# Shaping a minibinder for an HTH cro/C1-type domain-containing protein

The target is an HTH cro/C1-type domain-containing protein.

Target sequence: MEKLKNVHPGEILLEEFLRPMNISQNGLARAIGVSPRRINEIVLGKRAITADTALRLAKALGTSVQFWMGLQDEYDLREAQGIIASQLDSIQRLAA

Starting binder: SKTPEQLFNEYKAQHLERIKNAKTLDELKVILDEIVAQIEGDGVPVSPHMRKFFLQVLQRIAQ

Co-folded model of the target and the binder:
Amino acid sequence: MEKLKNVHPGEILLEEFLRPMNISQNGLARAIGVSPRRINEIVLGKRAITADTALRLAKALGTSVQFWMGLQDEYDLREAQGIIASQLDSIQRLAA
Amino acid sequence: SKTPEQLFNEYKAQHLERIKNAKTLDELKVILDEIVAQIEGDGVPVSPHMRKFFLQVLQRIAQ
Repeated sequence: MEKLKNVHPGEILLEEFLRPMNISQNGLARAIGVSPRRINEIVLGKRAITADTALRLAKALGTSVQFWMGLQDEYDLREAQGIIASQLDSIQRLAA
Repeated sequence: SKTPEQLFNEYKAQHLERIKNAKTLDELKVILDEIVAQIEGDGVPVSPHMRKFFLQVLQRIAQ
């Protein structure tokens, strides 16, 4: 099965919220009280959305906090699976 | 008032065996189209970027 590119939550922030709402990265940063560098790094896929940032984004953009945390969790899971795939294959289920 | 992600998780649960047994990306795309139709049937649009994200979630489950 062809492997899909891992979609960073920052792509969703940019393409689903900032662009359609005509909000600049600097404008978002000011609105939620964070540095413009934090927003830019998230949008470029260089920085994770932390719980702190997720709370701020949820308030400003009218989403749940779980929306942002869920997107980040899926990204992190997919990245980790790519790194530790062979190690996972050697793990046996602990059961009776 | 549910988000597209909340609805995706709910409808995805109805397709888990199909997802886990999928062997090609095309099979996953068919399943995704059905899930998206369910979401949009509830009146919630699903953008191309959210479709892209949802497809990668299905692929992770199918591995």

Every structure and outcome here reflects a computer model's view of the interface, and none is a laboratory measurement.

## 1. H49L

H49, in the binder's third helix, lies against target E11, E15 and E16. What does H49L do?

Prediction: The mutant outperforms the start in silico and becomes the current lead. Leucine keeps those neighbours, and both it and binder F53 now reach target I12. Better hydrophobic packing probably outweighs a lost salt bridge between binder K52 and target E11.

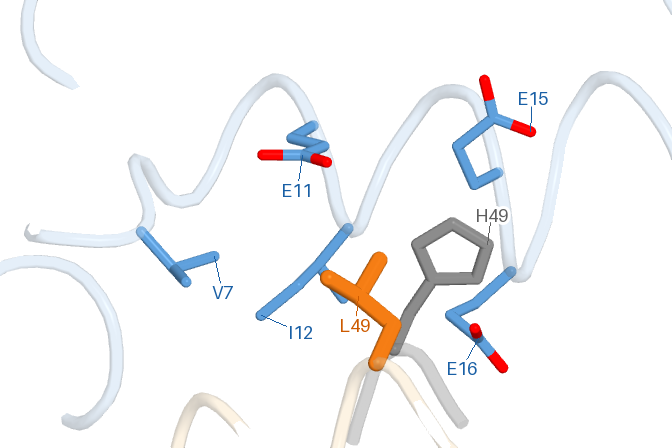
H49L, with the old side chain gray, the new one orange, and target E11, I12, E15 and E16 blue. Here and below, any dashes link polar atoms that lie close in one sampled model; the discussion ignores those that don't recur across predictions.

## 2. S47H and L49K

Binder loop residue S47 hydrogen-bonds to target E16, while binder L49 touches target E11, I12, E15 and E16. How do S47H and L49K fare together?

Prediction: The pair is predicted to diminish binding sharply. No reliable bound arrangement emerges. Losing either the serine's hydrogen bond or the leucine's packing could be responsible.

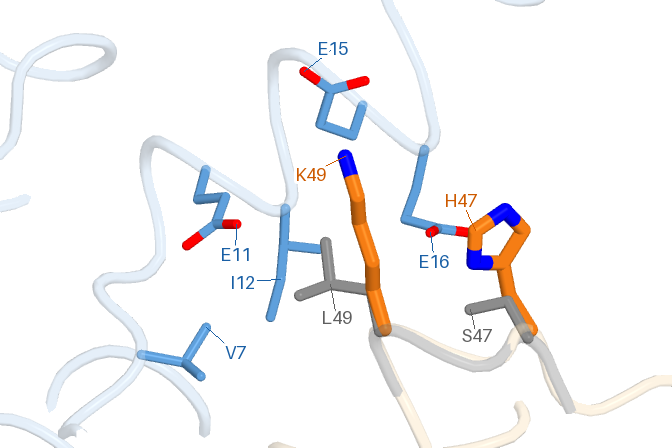
S47H and L49K overlaid on the earlier pose, near target E11, I12, E15 and E16.

## 3. L25M and Q59Y

L25, in binder helix 2, touches target L4. Q59, in helix 3, touches target M1, K3 and L4 and hydrogen-bonds to R78 and the E2 and L4 backbone. What follows from L25M with Q59Y?

Prediction: This mutant underperforms in silico, and its placement is uncertain. Tyrosine may be unable to reproduce glutamine's hydrogen bonds, though either change could be at fault.

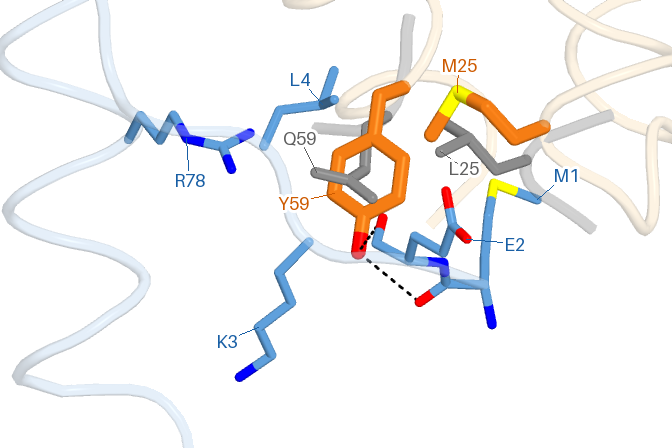
L25M and Q59Y with target M1, E2, K3, L4 and R78.

## 4. K23I

K23, in a binder loop, only grazes target M1. Does K23I matter?

Prediction: Predicted binding is about level, so lysine stays. Isoleucine also just brushes M1, probably burying too little surface to help.

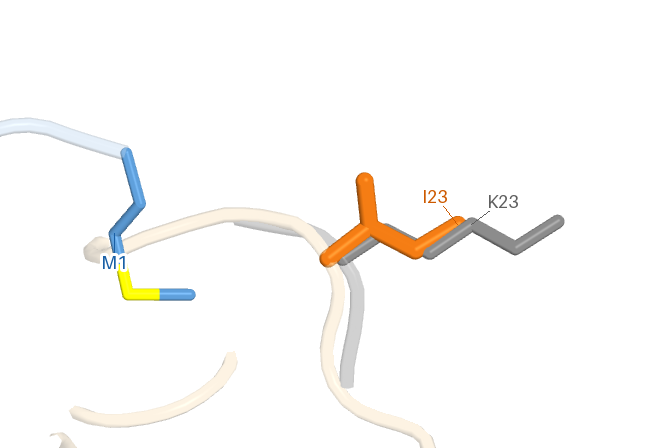
K23I near target M1.

## 5. E5M

E5, in binder helix 1, skims target Q66, F67 and G70. What comes of E5M?

Prediction: The change is predicted to boost binding and is kept. Methionine settles against target G70 and L71, a nonpolar patch that likely suits it better than a charged carboxylate.

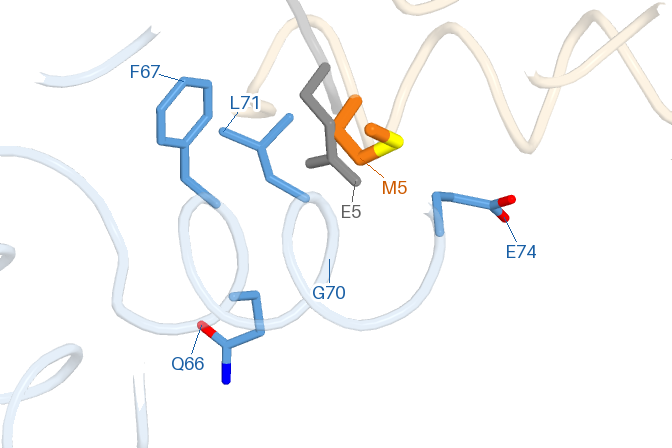
E5M beside target Q66, F67, G70 and L71.

## 6. F53M and R60K

In binder helix 3, F53 nestles among target V7, I12, L71 and E74. Binder R60 forms a salt bridge with target E74 and contacts L77, R78 and Q81. How does F53M with R60K compare?

Prediction: It underperforms the current lead by a wide margin in silico. The model cannot place the binder with confidence. The missing aromatic ring, the missing guanidinium group, or both may account for this.

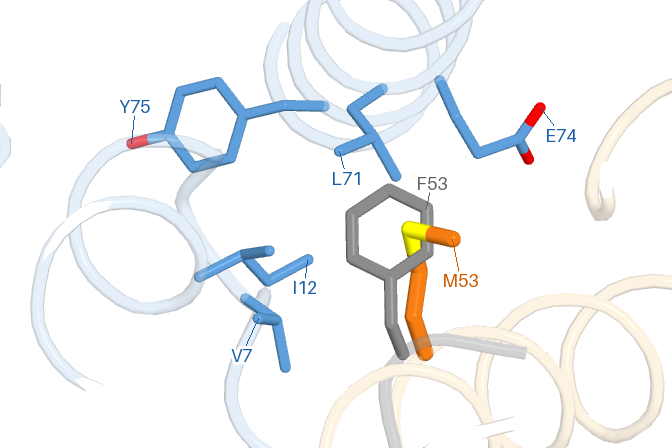
F53M among target V7, I12, L71 and E74.

## 7. K23G

Binder K23 has only glancing contact with target M1. What if K23G removes the side chain?

Prediction: Computed binding hardly moves, and the change is set aside. Contact with M1 stays marginal, suggesting that the lysine contributes little.

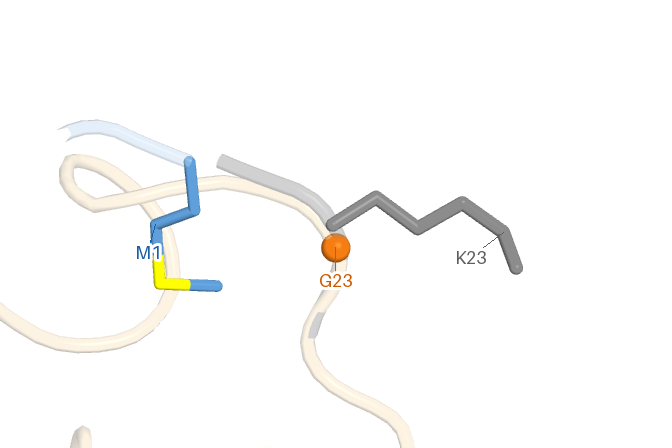
K23G near target M1.

## 8. Q59H

Binder Q59 links the target's first few residues with target R78. What happens with Q59H?

Prediction: Histidine is predicted to diminish binding. It retains the hydrogen bonds to target R78 and the E2 backbone, but loses the L4 backbone bond and the K3 contact. A flexible amide seems to fit these partners better than a ring.

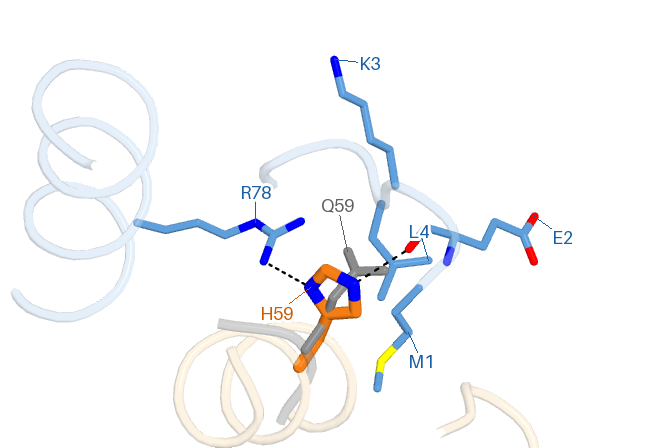
Q59H with target M1, E2, K3, L4 and R78.

## 9. T3D

T3, in the binder's opening loop, rests on target F67. What is the effect of T3D?

Prediction: The mutant far outperforms the current lead in silico and replaces it. Aspartate keeps the F67 contact and adds a hydrogen bond to target S64, plausibly the main gain, since carboxylates are good acceptors. Binder M5 also trades target L71 for F67.

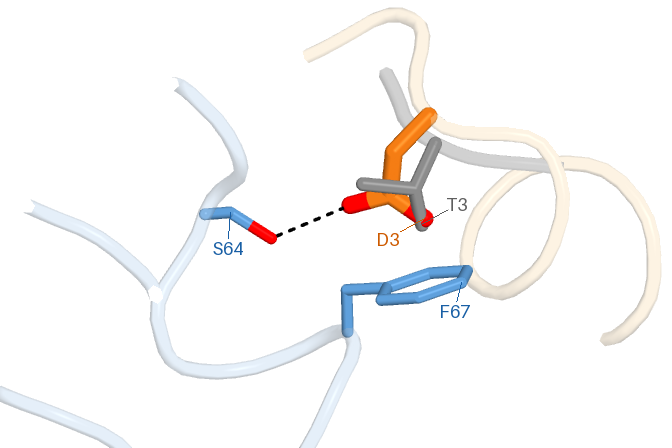
T3D beside target S64 and F67.

## 10. L49Y

Binder L49 sits against target I12 and the glutamates E11, E15 and E16. How does L49Y fare?

Prediction: Tyrosine underperforms in silico. Both it and binder F53 lose target I12, while binder K52 regains its salt bridge to target E11. Binder Q56 also loses its bond to the target V7 backbone. The echo of the original histidine suggests that rings fit here less well than leucine.

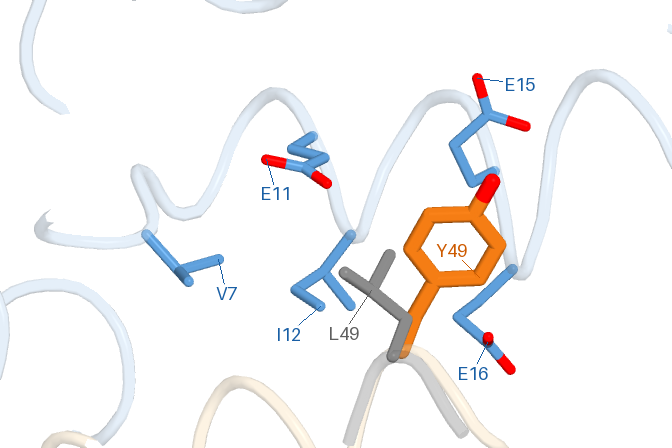
L49Y with target V7, E11, I12, E15 and E16.

## 11. K52F

K52, in binder helix 3, leans on target V7. What does K52F bring?

Prediction: The two designs are roughly tied in silico, so K52 remains. Phenylalanine touches target L4 as well as V7, and binder P4 meets target F67. Extra contacts need not improve a design.

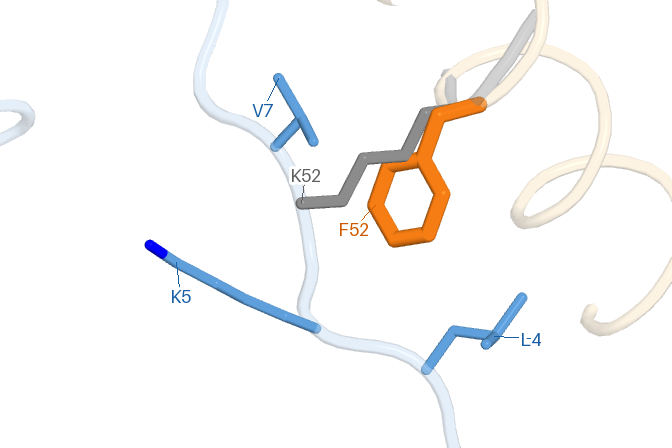
K52F near target L4, K5 and V7.

## 12. K29E

K29, in binder helix 2, has no consistent partner on the target. Does reversing its charge with K29E register?

Prediction: Modelled binding is essentially unchanged, and the change is dropped. Glutamate finds no lasting partner either. Elsewhere, binder P4 and L25 pick up target F67 and M1, respectively, without evident benefit.

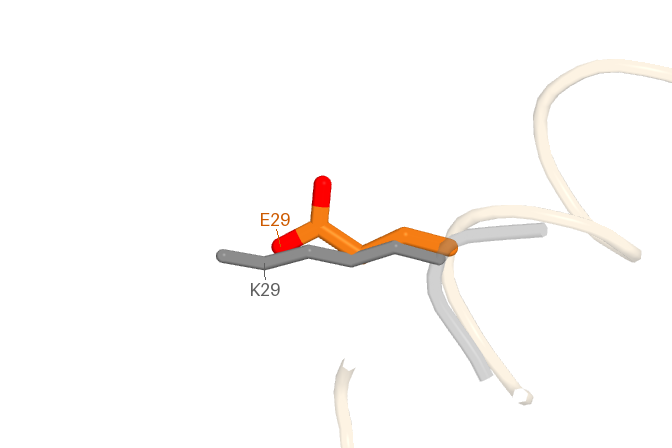
K29E, with no target residue close enough to draw.

## 13. L55R and Q56R

In binder helix 3, L55 touches target L4, while binder Q56 hydrogen-bonds to target N6, the V7 backbone and, through its own backbone, R78. What do L55R and Q56R do together?

Prediction: They are predicted to boost binding, and both join the current lead. R55 still touches target L4. R56 reaches L4 too, exchanging the N6 and V7 hydrogen bonds for one to the target K5 backbone. Its longer reach may help, but this mutant cannot separate the two changes.

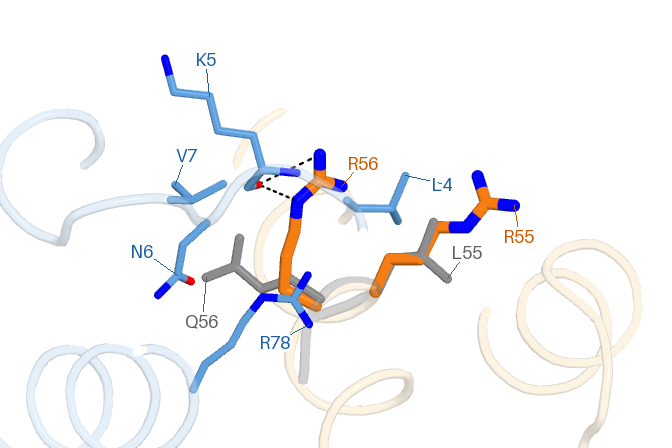
L55R and Q56R with target L4, K5, N6, V7 and R78.

## 14. R56Y

Binder R56 now lies along target L4, V7 and R78 and bonds to the K5 backbone. Where does R56Y take the design?

Prediction: It underperforms heavily in silico, leaving no dependable pose. A rigid ring probably cannot follow the target backbone as arginine or glutamine can.

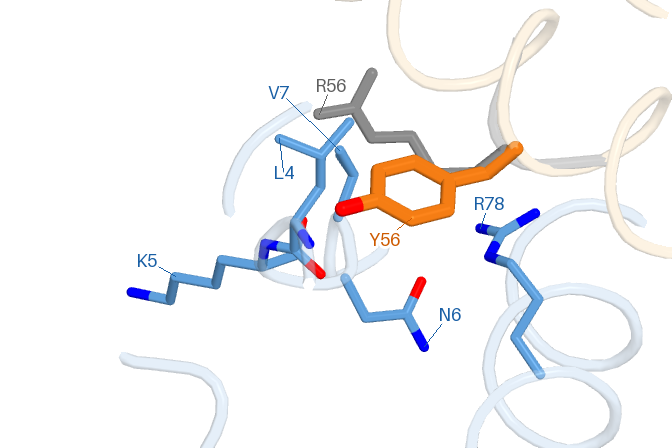
R56Y near target L4, K5, V7 and R78.

## 15. A22K and F53P

Binder loop residue A22 brushes target M1, and binder F53 contacts target V7, I12, L71 and E74. What about A22K with F53P?

Prediction: The combination is predicted to diminish binding greatly, and the bound position is unresolved. Proline is the likelier cause, since it removes the aromatic ring and tends to break helices, but it is not tested alone.

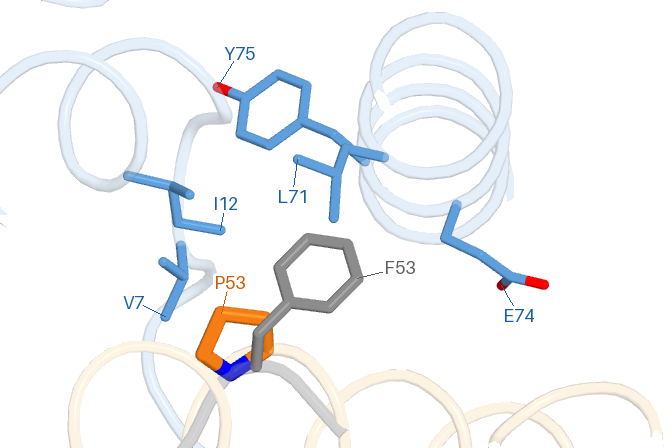
F53P overlaid on the earlier pose, among target V7, I12, L71 and E74.

## 16. L25F and A62G

Binder L25 touches target M1 and L4, while A62, late in binder helix 3, scarcely reaches M1. How do L25F and A62G perform?

Prediction: In silico, the mutant underperforms severely. F25 loses target L4, binder Q59 loses its packing against target M1 and K3, and binder R56 gives up its backbone bond to target R78 as their positive charges draw close. A bulkier residue or a glycine-loosened helix could each disturb this region.

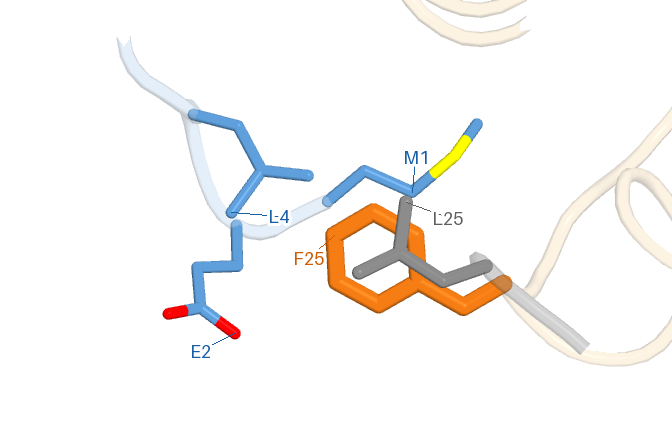
L25F beside target M1, E2 and L4.

## 17. K23Y

Binder K23 still sits at the fringe of target M1. What does K23Y do?

Prediction: This change is predicted to diminish binding. Tyrosine hardly meets M1, and binder M50 gains contact with target L71. These contacts do not explain why tyrosine hurts where isoleucine and glycine are neutral.

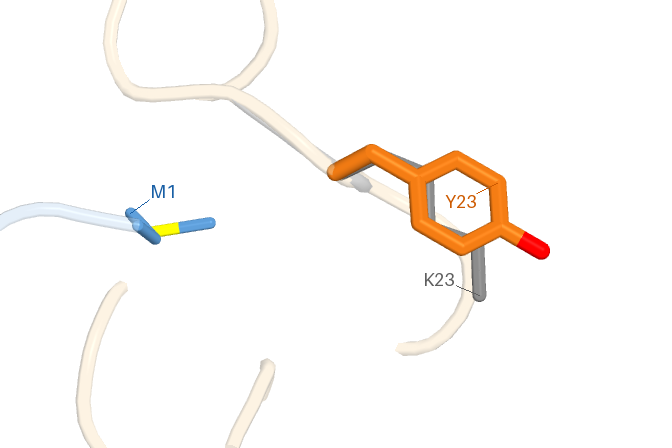
K23Y near target M1.

## 18. R60K

Binder R60 pairs with target E74, lies against L77 and R78, and bonds through its backbone to Q81. What happens with R60K alone?

Prediction: Lysine underperforms dramatically in silico, with no trustworthy placement. Positive charge alone appears insufficient, so arginine's length and broad hydrogen-bonding tip likely matter.

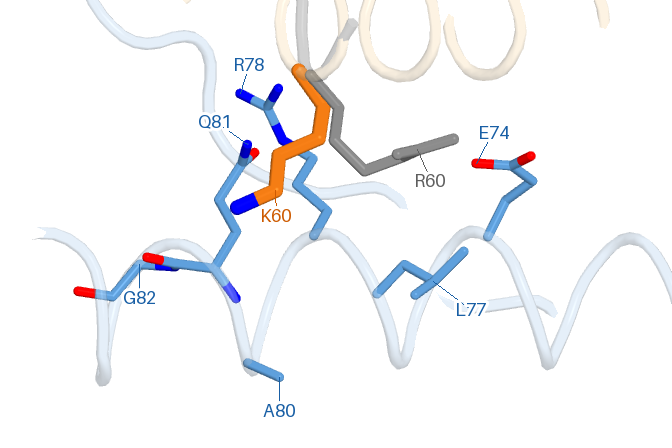
R60K overlaid on the earlier pose, near target E74, L77, R78 and Q81.

## 19. R56Q

Binder R56 contacts target L4, V7, R78 and the K5 backbone. What if R56Q restores glutamine while binder R55 stays?

Prediction: The reversal is predicted to diminish binding. Glutamine recovers its bonds to target N6 and the V7 backbone but loses L4 and K5. Arginine thus contributes in its own right, perhaps through those contacts, and is retained.

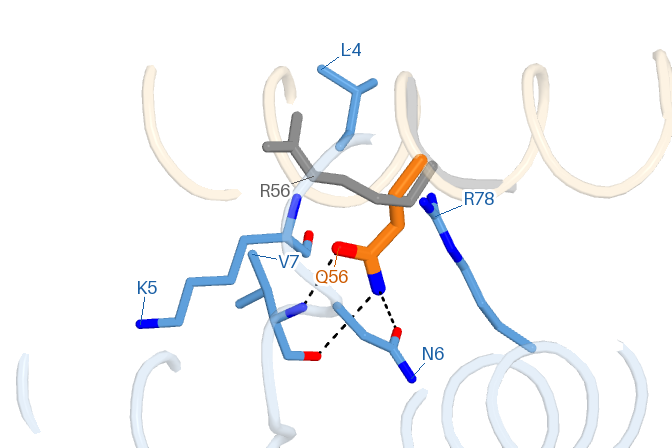
R56Q with target L4, K5, N6, V7 and R78.

## What this target wants

The best design carries T3D, E5M, H49L, L55R and Q56R, and far outperforms the start in silico, with a confidently modelled interface.

Final binder: SKDPMQLFNEYKAQHLERIKNAKTLDELKVILDEIVAQIEGDGVPVSPLMRKFFRRVLQRIAQ

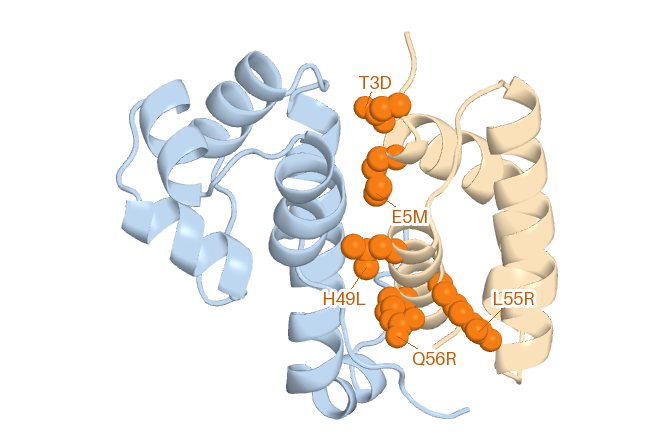
The final complex, with the target pale blue, the binder pale orange, and side chains that differ from the start as orange spheres.

The predictions favor an interface carried by binder helix 3. One end is hydrophobic, with L49, M50 and F53 gathered around target I12. The other offers long polar side chains: arginine at 56 and glutamine at 59 for the target's N-terminal backbone, and arginine at 60 for target E74. Beyond that helix, they favor aspartate at binder position 3 for target S64 and methionine at 5 near target F67. Any separate benefit of binder R55 remains unproven.

They disfavor histidine or tyrosine at binder position 49, tyrosine at 23 or 56, histidine at 59 and lysine at 60. Binder L25, S47 and F53 seem worth preserving, although the evidence comes only from paired changes. The substitutions tried at 29 and 52 make little predicted difference.